Design review of a minibinder against a DUF2267 domain-containing protein

The starting design was a 70-residue helical minibinder that laid its first two helices against a DUF2267 domain-containing protein from Hyphomicrobiales. All structures and outcomes here came from computation, and none was measured in a laboratory.

Target sequence: MDELVTRLSTAAHIDAARATAAVKAILVFLDKEAPTDAVGDLMDALPGSRQALFDAKAENGEPEGFAGFGAMAAYHALTAVGLSGSEVQIVTKELLAHAREKAGEETVGRIVGSIPGLEAFI

Starting binder sequence: SEVEFLIELARAQLRSFRRRLRNTDDEEEREEIREQIREFIALFKDLTKPHPDENPEEVAKVFEELIQLL

On the binder's first helix, Phe5 rested against the target's Tyr75, Gln89, Ala120 and Phe121, and Leu9 lay among Ala71, Met72, Tyr75, Gly117 and Phe121. Flanking them, the binder's Glu2 hydrogen-bonded to target Tyr75, and its Gln13 to the backbone of target Gly68 and Gly70. From the second helix, Phe40, Leu43, Phe44 and Leu47 together covered the target's Phe69, Met72, Tyr75 and His76. This design served as the first parent, the best so far on which each mutant was built.

The first mutant changed Glu8 to Phe, Leu9 to Phe and Phe40 to Tyr, and its predicted recognition of the target was about equal to the parent's. The new rings at 9 and 40 kept the old partners, while Phe8 reached beyond target Ala120 to Gly117 and Glu119. Elsewhere the binder lost some packing on target Tyr75 and Pro116, so gains and losses may have cancelled. The parent was kept.

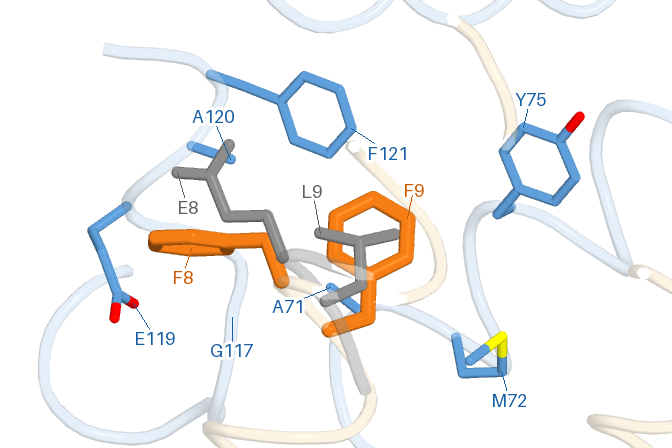
Binder Leu9 to Phe and Glu8 to Phe near target Met72, Tyr75, Ala120 and Phe121, with old side chains in gray, new ones in orange and target residues in blue. Each close-up shows one of several predicted models, with close polar atoms joined by dashes; some don't hold up in repeat predictions, and the text doesn't count them.

With Glu2 to Tyr, Phe5 to Tyr and Leu9 to Trp introduced, predicted affinity fell sharply. The complex could not be modelled with confidence, leaving no contacts to compare. All three residues had touched target Tyr75, and enlarging them together may have overcrowded that area.

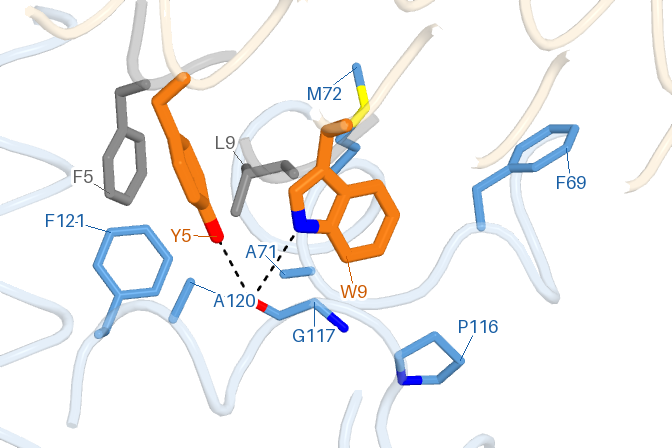
Binder Leu9 to Trp and Phe5 to Tyr, with target Ala71, Met72, Ala120 and Phe121.

The binder bearing Leu6 to Glu and Ala10 to Leu was expected to stick less well than the parent. Both new side chains packed on target Met72, but Glu6 put a charge where leucine had offered a nonpolar surface to target Tyr75. The binder's Glu2 also left Tyr75 for the backbone of target Gly85 and Ser86. Either change could have outweighed the added packing.

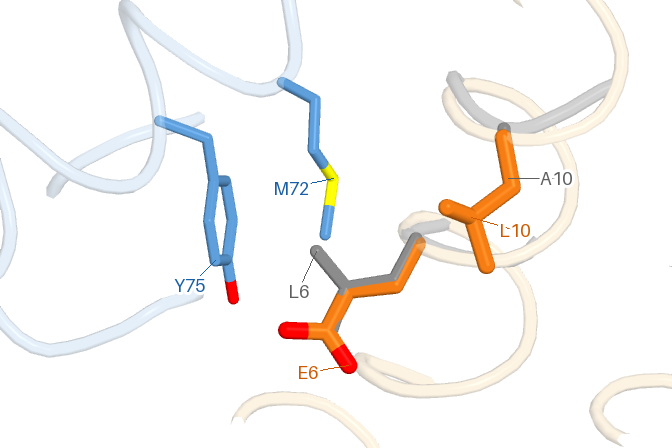
Binder Leu6 to Glu and Ala10 to Leu, with target Met72 and Tyr75.

In the mutant with Phe5 to Tyr, Ala10 to Thr and Gln13 to Asn, modelled recognition was poorer than in the parent. Tyr5 gained a hydrogen bond to the backbone of target Ala120 but lost Tyr75, and Thr10, like alanine, only grazed target Met72. The shorter Asn13 kept its backbone hydrogen bonds but no longer reached target Pro116. The new polar contact apparently did not repay the lost packing.

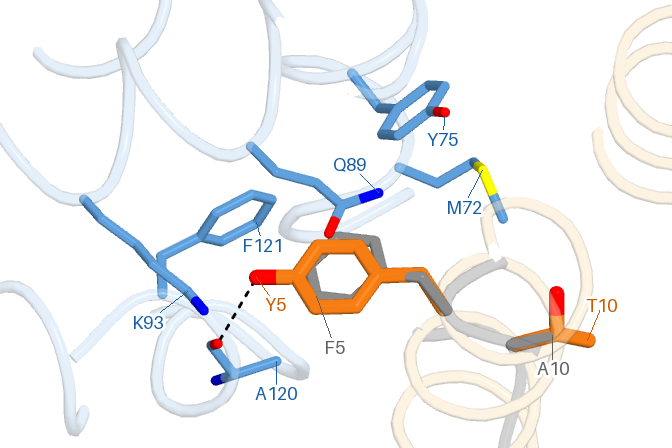
Binder Phe5 to Tyr and Ala10 to Thr, with target Met72, Tyr75, Gln89, Ala120 and Phe121.

After Ala10 to Gly, Ala12 to Arg and Leu47 to Glu, computed affinity dropped steeply. Arg12 formed a salt bridge with target Glu119, and Glu47 exchanged packing on target His76 for a hydrogen bond. However, Glu47 also set a carboxylate against target Met72 and Tyr75, where shedding water is probably costly. Glycine at 10 may also have weakened the first helix.

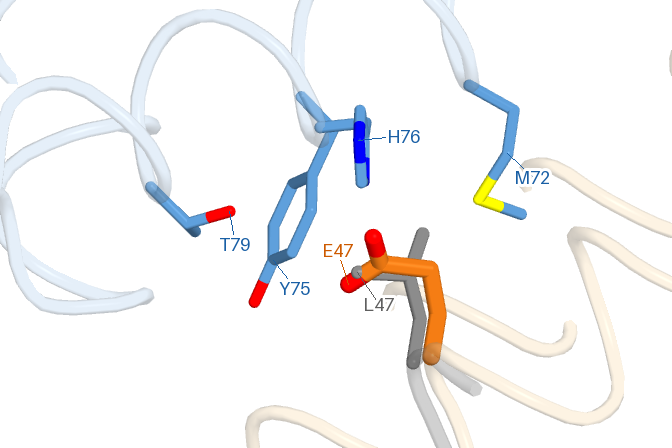
Binder Leu47 to Glu, with target Met72, Tyr75, His76 and Thr79.

A binder carrying Leu6 to Val, Ala12 to Tyr and Phe40 to Asp was predicted to hold the target more weakly than the parent. Val6 still touched target Tyr75, and Tyr12 packed on target Gly117 and Glu119, which alanine had only brushed. Asp40 lost target Phe69 and left a charge beside Met72, a plausible cause of the decline. The binder's Gln13 also lost its bond to target Gly68.

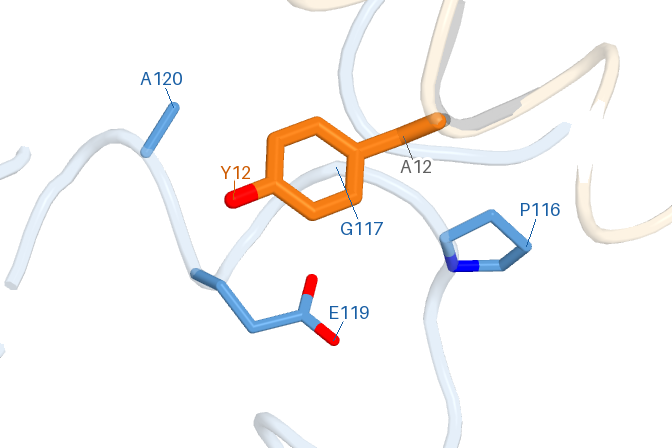
Binder Ala12 to Tyr, with target Pro116, Gly117, Glu119 and Ala120.

For Gln13 to Leu, Gln36 to Leu and Leu43 to Ile, predicted recognition was below the parent's. Leu13 kept its packing but could not hydrogen-bond to the target's glycine backbone. Leu36 made firmer contact with target Phe69, while Ile43, branched closer to the main chain, lost target Met72. The cost could not be assigned to any one substitution.

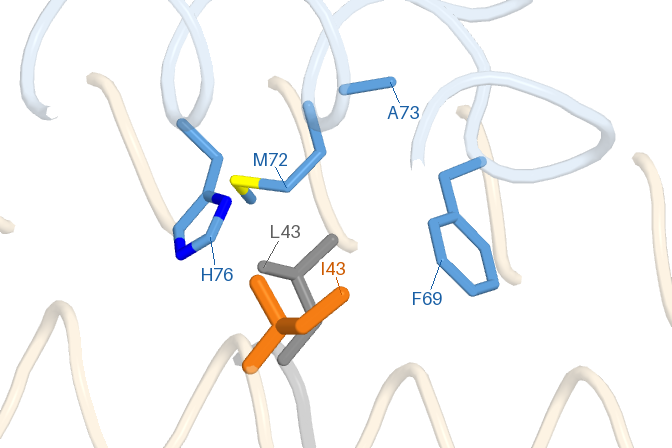
Binder Leu43 to Ile, with target Phe69, Met72 and His76.

With Glu2 to Tyr, Gln36 to Asp and Glu39 to Asp in place, expected affinity fell a long way. Tyr2 touched only target Gly85, giving up both the hydrogen bond and the packing on Tyr75. Both aspartates lay against target Phe69, whose nonpolar ring is a poor partner for short acidic side chains. Both ends of the interface may therefore have suffered.

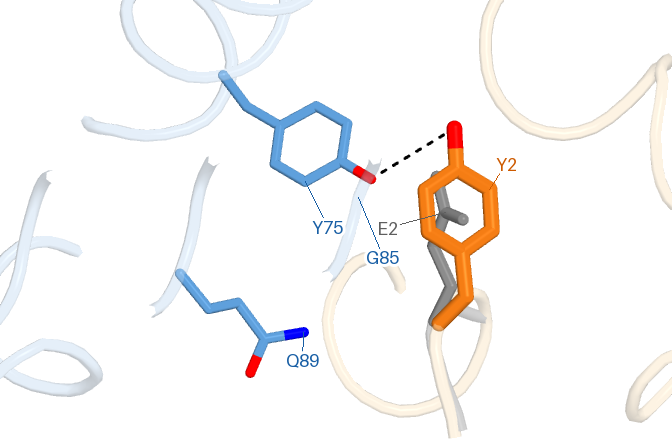
Binder Glu2 to Tyr, with target Tyr75, Gly85 and Gln89.

The binder with Glu2 to Met, Ala12 to Leu and Arg15 to Met was modelled as sticking far less well than the parent. Met2 preserved the packing on target Tyr75 and Gly85 but not the hydrogen bond. Leu12 pressed on target Gly117 and Glu119, and Met15 lost arginine's faint contact with Glu119. As with Tyr12, binder Glu8 lost target Ala120 and binder Gln13 lost its bond to target Gly68, suggesting that bulk at 12 can disturb its neighbors.

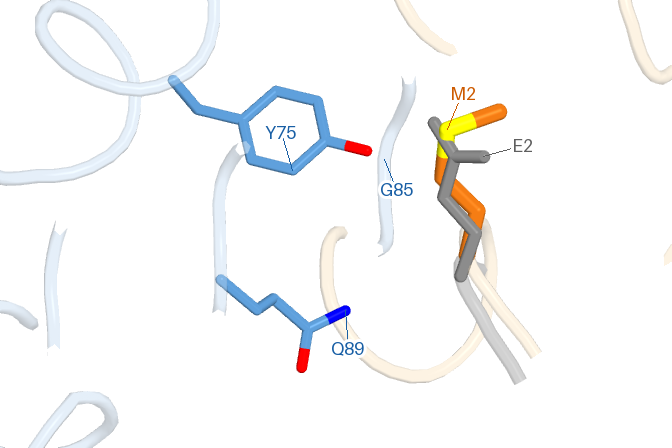
Binder Glu2 to Met, with target Tyr75, Gly85 and Gln89.

In the mutant combining Glu4 to Arg and Glu8 to Arg, predicted recognition improved over the parent. The contacts offered little explanation: position 4 stayed clear of the target, and Arg8 packed on target Ala120 as glutamate had. Replacing negative charges with positive ones may have suited the acidic target, including nearby Glu119, although no salt bridge appeared. This mutant became the parent.

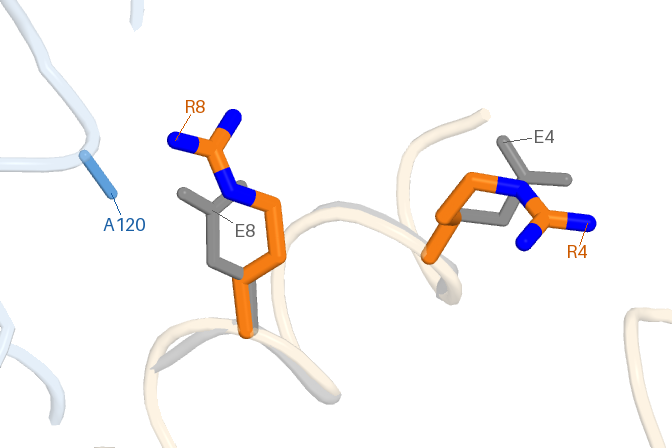
Binder Glu8 to Arg and Glu4 to Arg, with target Ala120.

When Glu39 to Gly, His51 to Tyr and Leu66 to Phe were introduced, computed affinity rose. Gly39 all but withdrew from target Phe69, and neither new aromatic residue, in a loop and in the third helix, made lasting contact with the target. The binder's Glu2 gained a hydrogen bond to target Gln89. Removing an acid beside Phe69 may have helped, as may changes within the binder's fold. All three substitutions were carried forward.

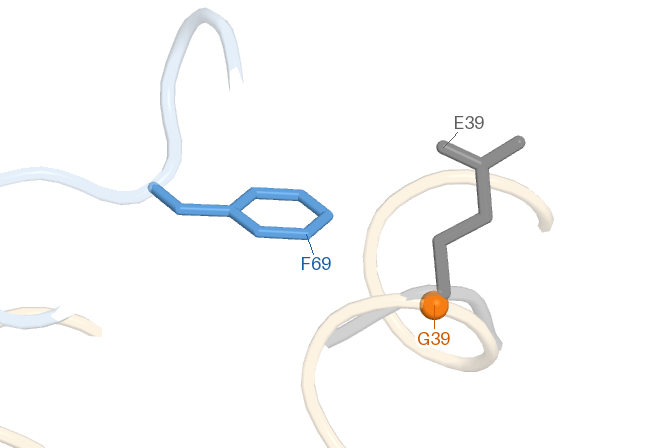
Binder Glu39 to Gly, with target Phe69.

The binder bearing Ile7 to Val, Gln13 to Met and Ala42 to Glu was predicted to stick about as well as the parent. Positions 7 and 42 lay off the interface. Met13 gave up the backbone hydrogen bonds but still packed on target Phe69 and Pro116, and binder Ala12 settled onto Pro116. Those bonds thus seemed dispensable in this setting, though the parent was retained.

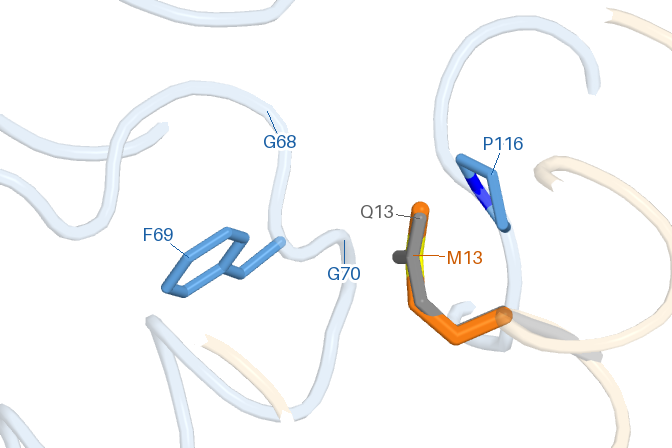
Binder Gln13 to Met, with target Gly68, Phe69, Gly70 and Pro116.

With Arg8 to Leu and Leu47 to Phe, modelled recognition was poorer than in the parent. Leu8 lost both the positive charge and the contact with target Ala120. Phe47 kept leucine's partners, but binder Phe44 came away from target Met72, perhaps displaced by the larger ring. New packing by binder Gln13 and Phe17 on target Gly68 evidently did not compensate.

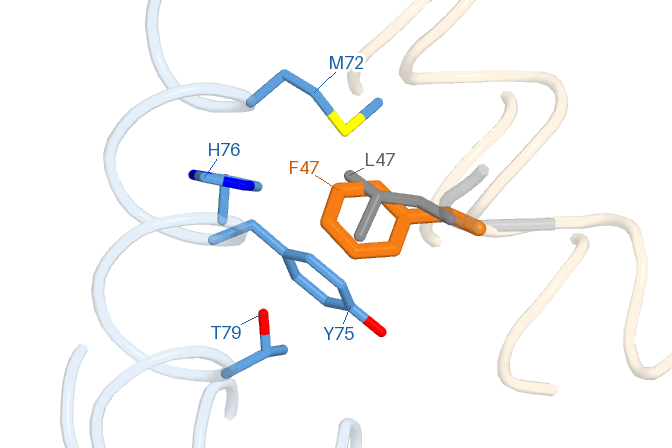
Binder Leu47 to Phe, with target Met72, Tyr75, His76 and Thr79.

On introducing Leu9 to Tyr, Phe44 to Val and Leu47 to Phe, predicted affinity fell heavily. No reliable binding arrangement emerged, so any explanation is tentative. All three positions had packed on target Met72. Since Phe at 9 had been tolerated in another combination, tyrosine's hydroxyl may have fitted that nonpolar site poorly.

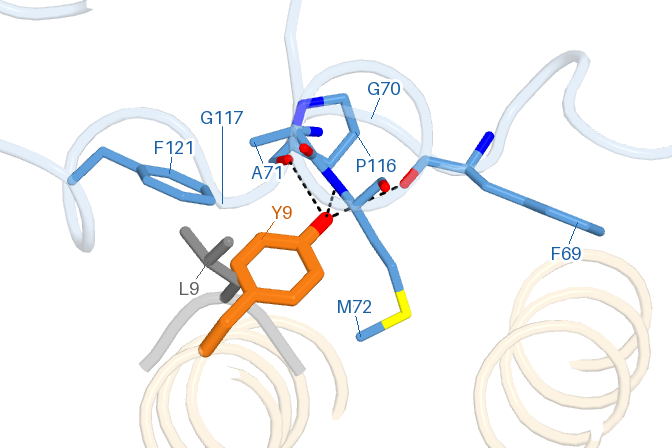
Binder Leu9 to Tyr, with target Ala71, Met72, Gly117 and Phe121.

A binder with Val3 to Ala, Gln36 to Lys and Asn55 to Ala was expected to stick better than the parent. Where glutamine had only skimmed target Phe69, Lys36 packed on the ring and hydrogen-bonded to the backbone of target Ala67. Lysine suits such a spot, with a long nonpolar stem and an amine at its tip. It was the likeliest contributor, since positions 3 and 55 stayed off the target, but it was not tested alone. This mutant became the parent.

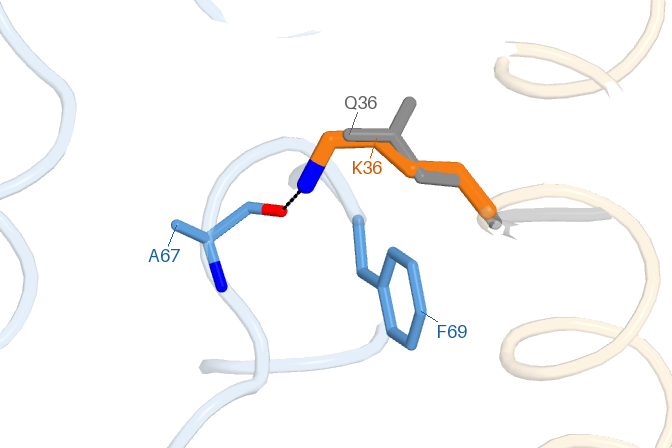
Binder Gln36 to Lys, with target Ala67 and Phe69.

In the mutant with Leu6 to Arg, Phe17 to Leu and Leu47 to His, computed recognition was far poorer than in the parent. Arg6 hydrogen-bonded to target Tyr75, and His47 bonded to target His76 and reached Thr79, while Leu17 lost a light touch on target Gly68. Packing was also lost on target Met72, Tyr75 and Pro116. Polar groups were probably poor replacements for the leucines covering Met72 and Tyr75.

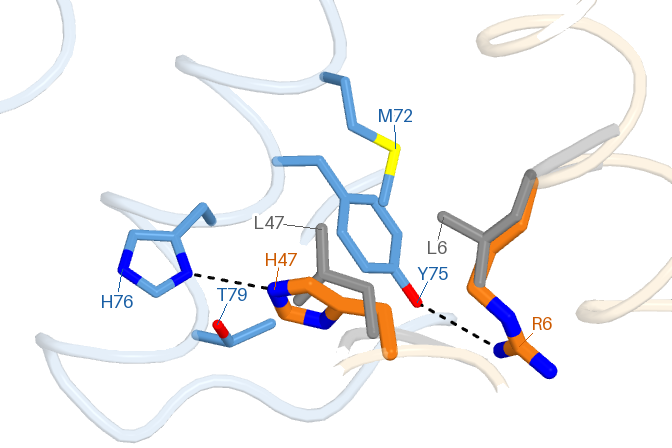
Binder Leu47 to His and Leu6 to Arg, with target Met72, Tyr75, His76 and Thr79.

The best design overall carried Val3 to Ala, Glu4 to Arg, Glu8 to Arg, Gln36 to Lys, Glu39 to Gly, His51 to Tyr, Asn55 to Ala and Leu66 to Phe. Its interface was modelled with confidence, and it was predicted to bind far better than the starting design.

Final binder sequence: SEARFLIRLARAQLRSFRRRLRNTDDEEEREEIREKIRGFIALFKDLTKPYPDEAPEEVAKVFEEFIQLL

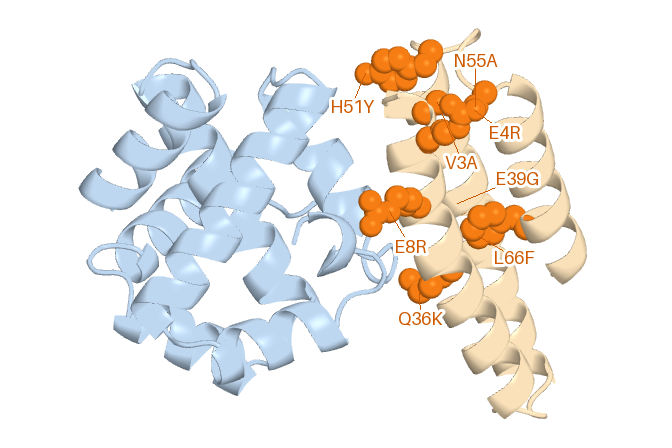
The final complex, with the target in pale blue, the binder in pale orange and side chains that differ from the start as orange spheres.

For this target, the predictions favor a nonpolar core over its Phe69, Met72, Tyr75 and Phe121, supplied by the binder's Phe5, Leu6, Leu9, Phe40, Leu43, Phe44 and Leu47. At the edges, they favor binder Glu2 bonding to target Tyr75 and Gln89, a long side chain such as Gln or Met at 13, and Lys36 reaching the backbone of target Ala67. The gains came with fewer acidic and more basic residues around an unchanged core. The predictions argue against polar or charged residues at binder positions 6 and 47, Trp or Tyr at 9, bulk at 12 and aspartates near target Phe69, even where a new hydrogen bond or salt bridge forms. Because substitutions always came in groups, each of these preferences remains an inference.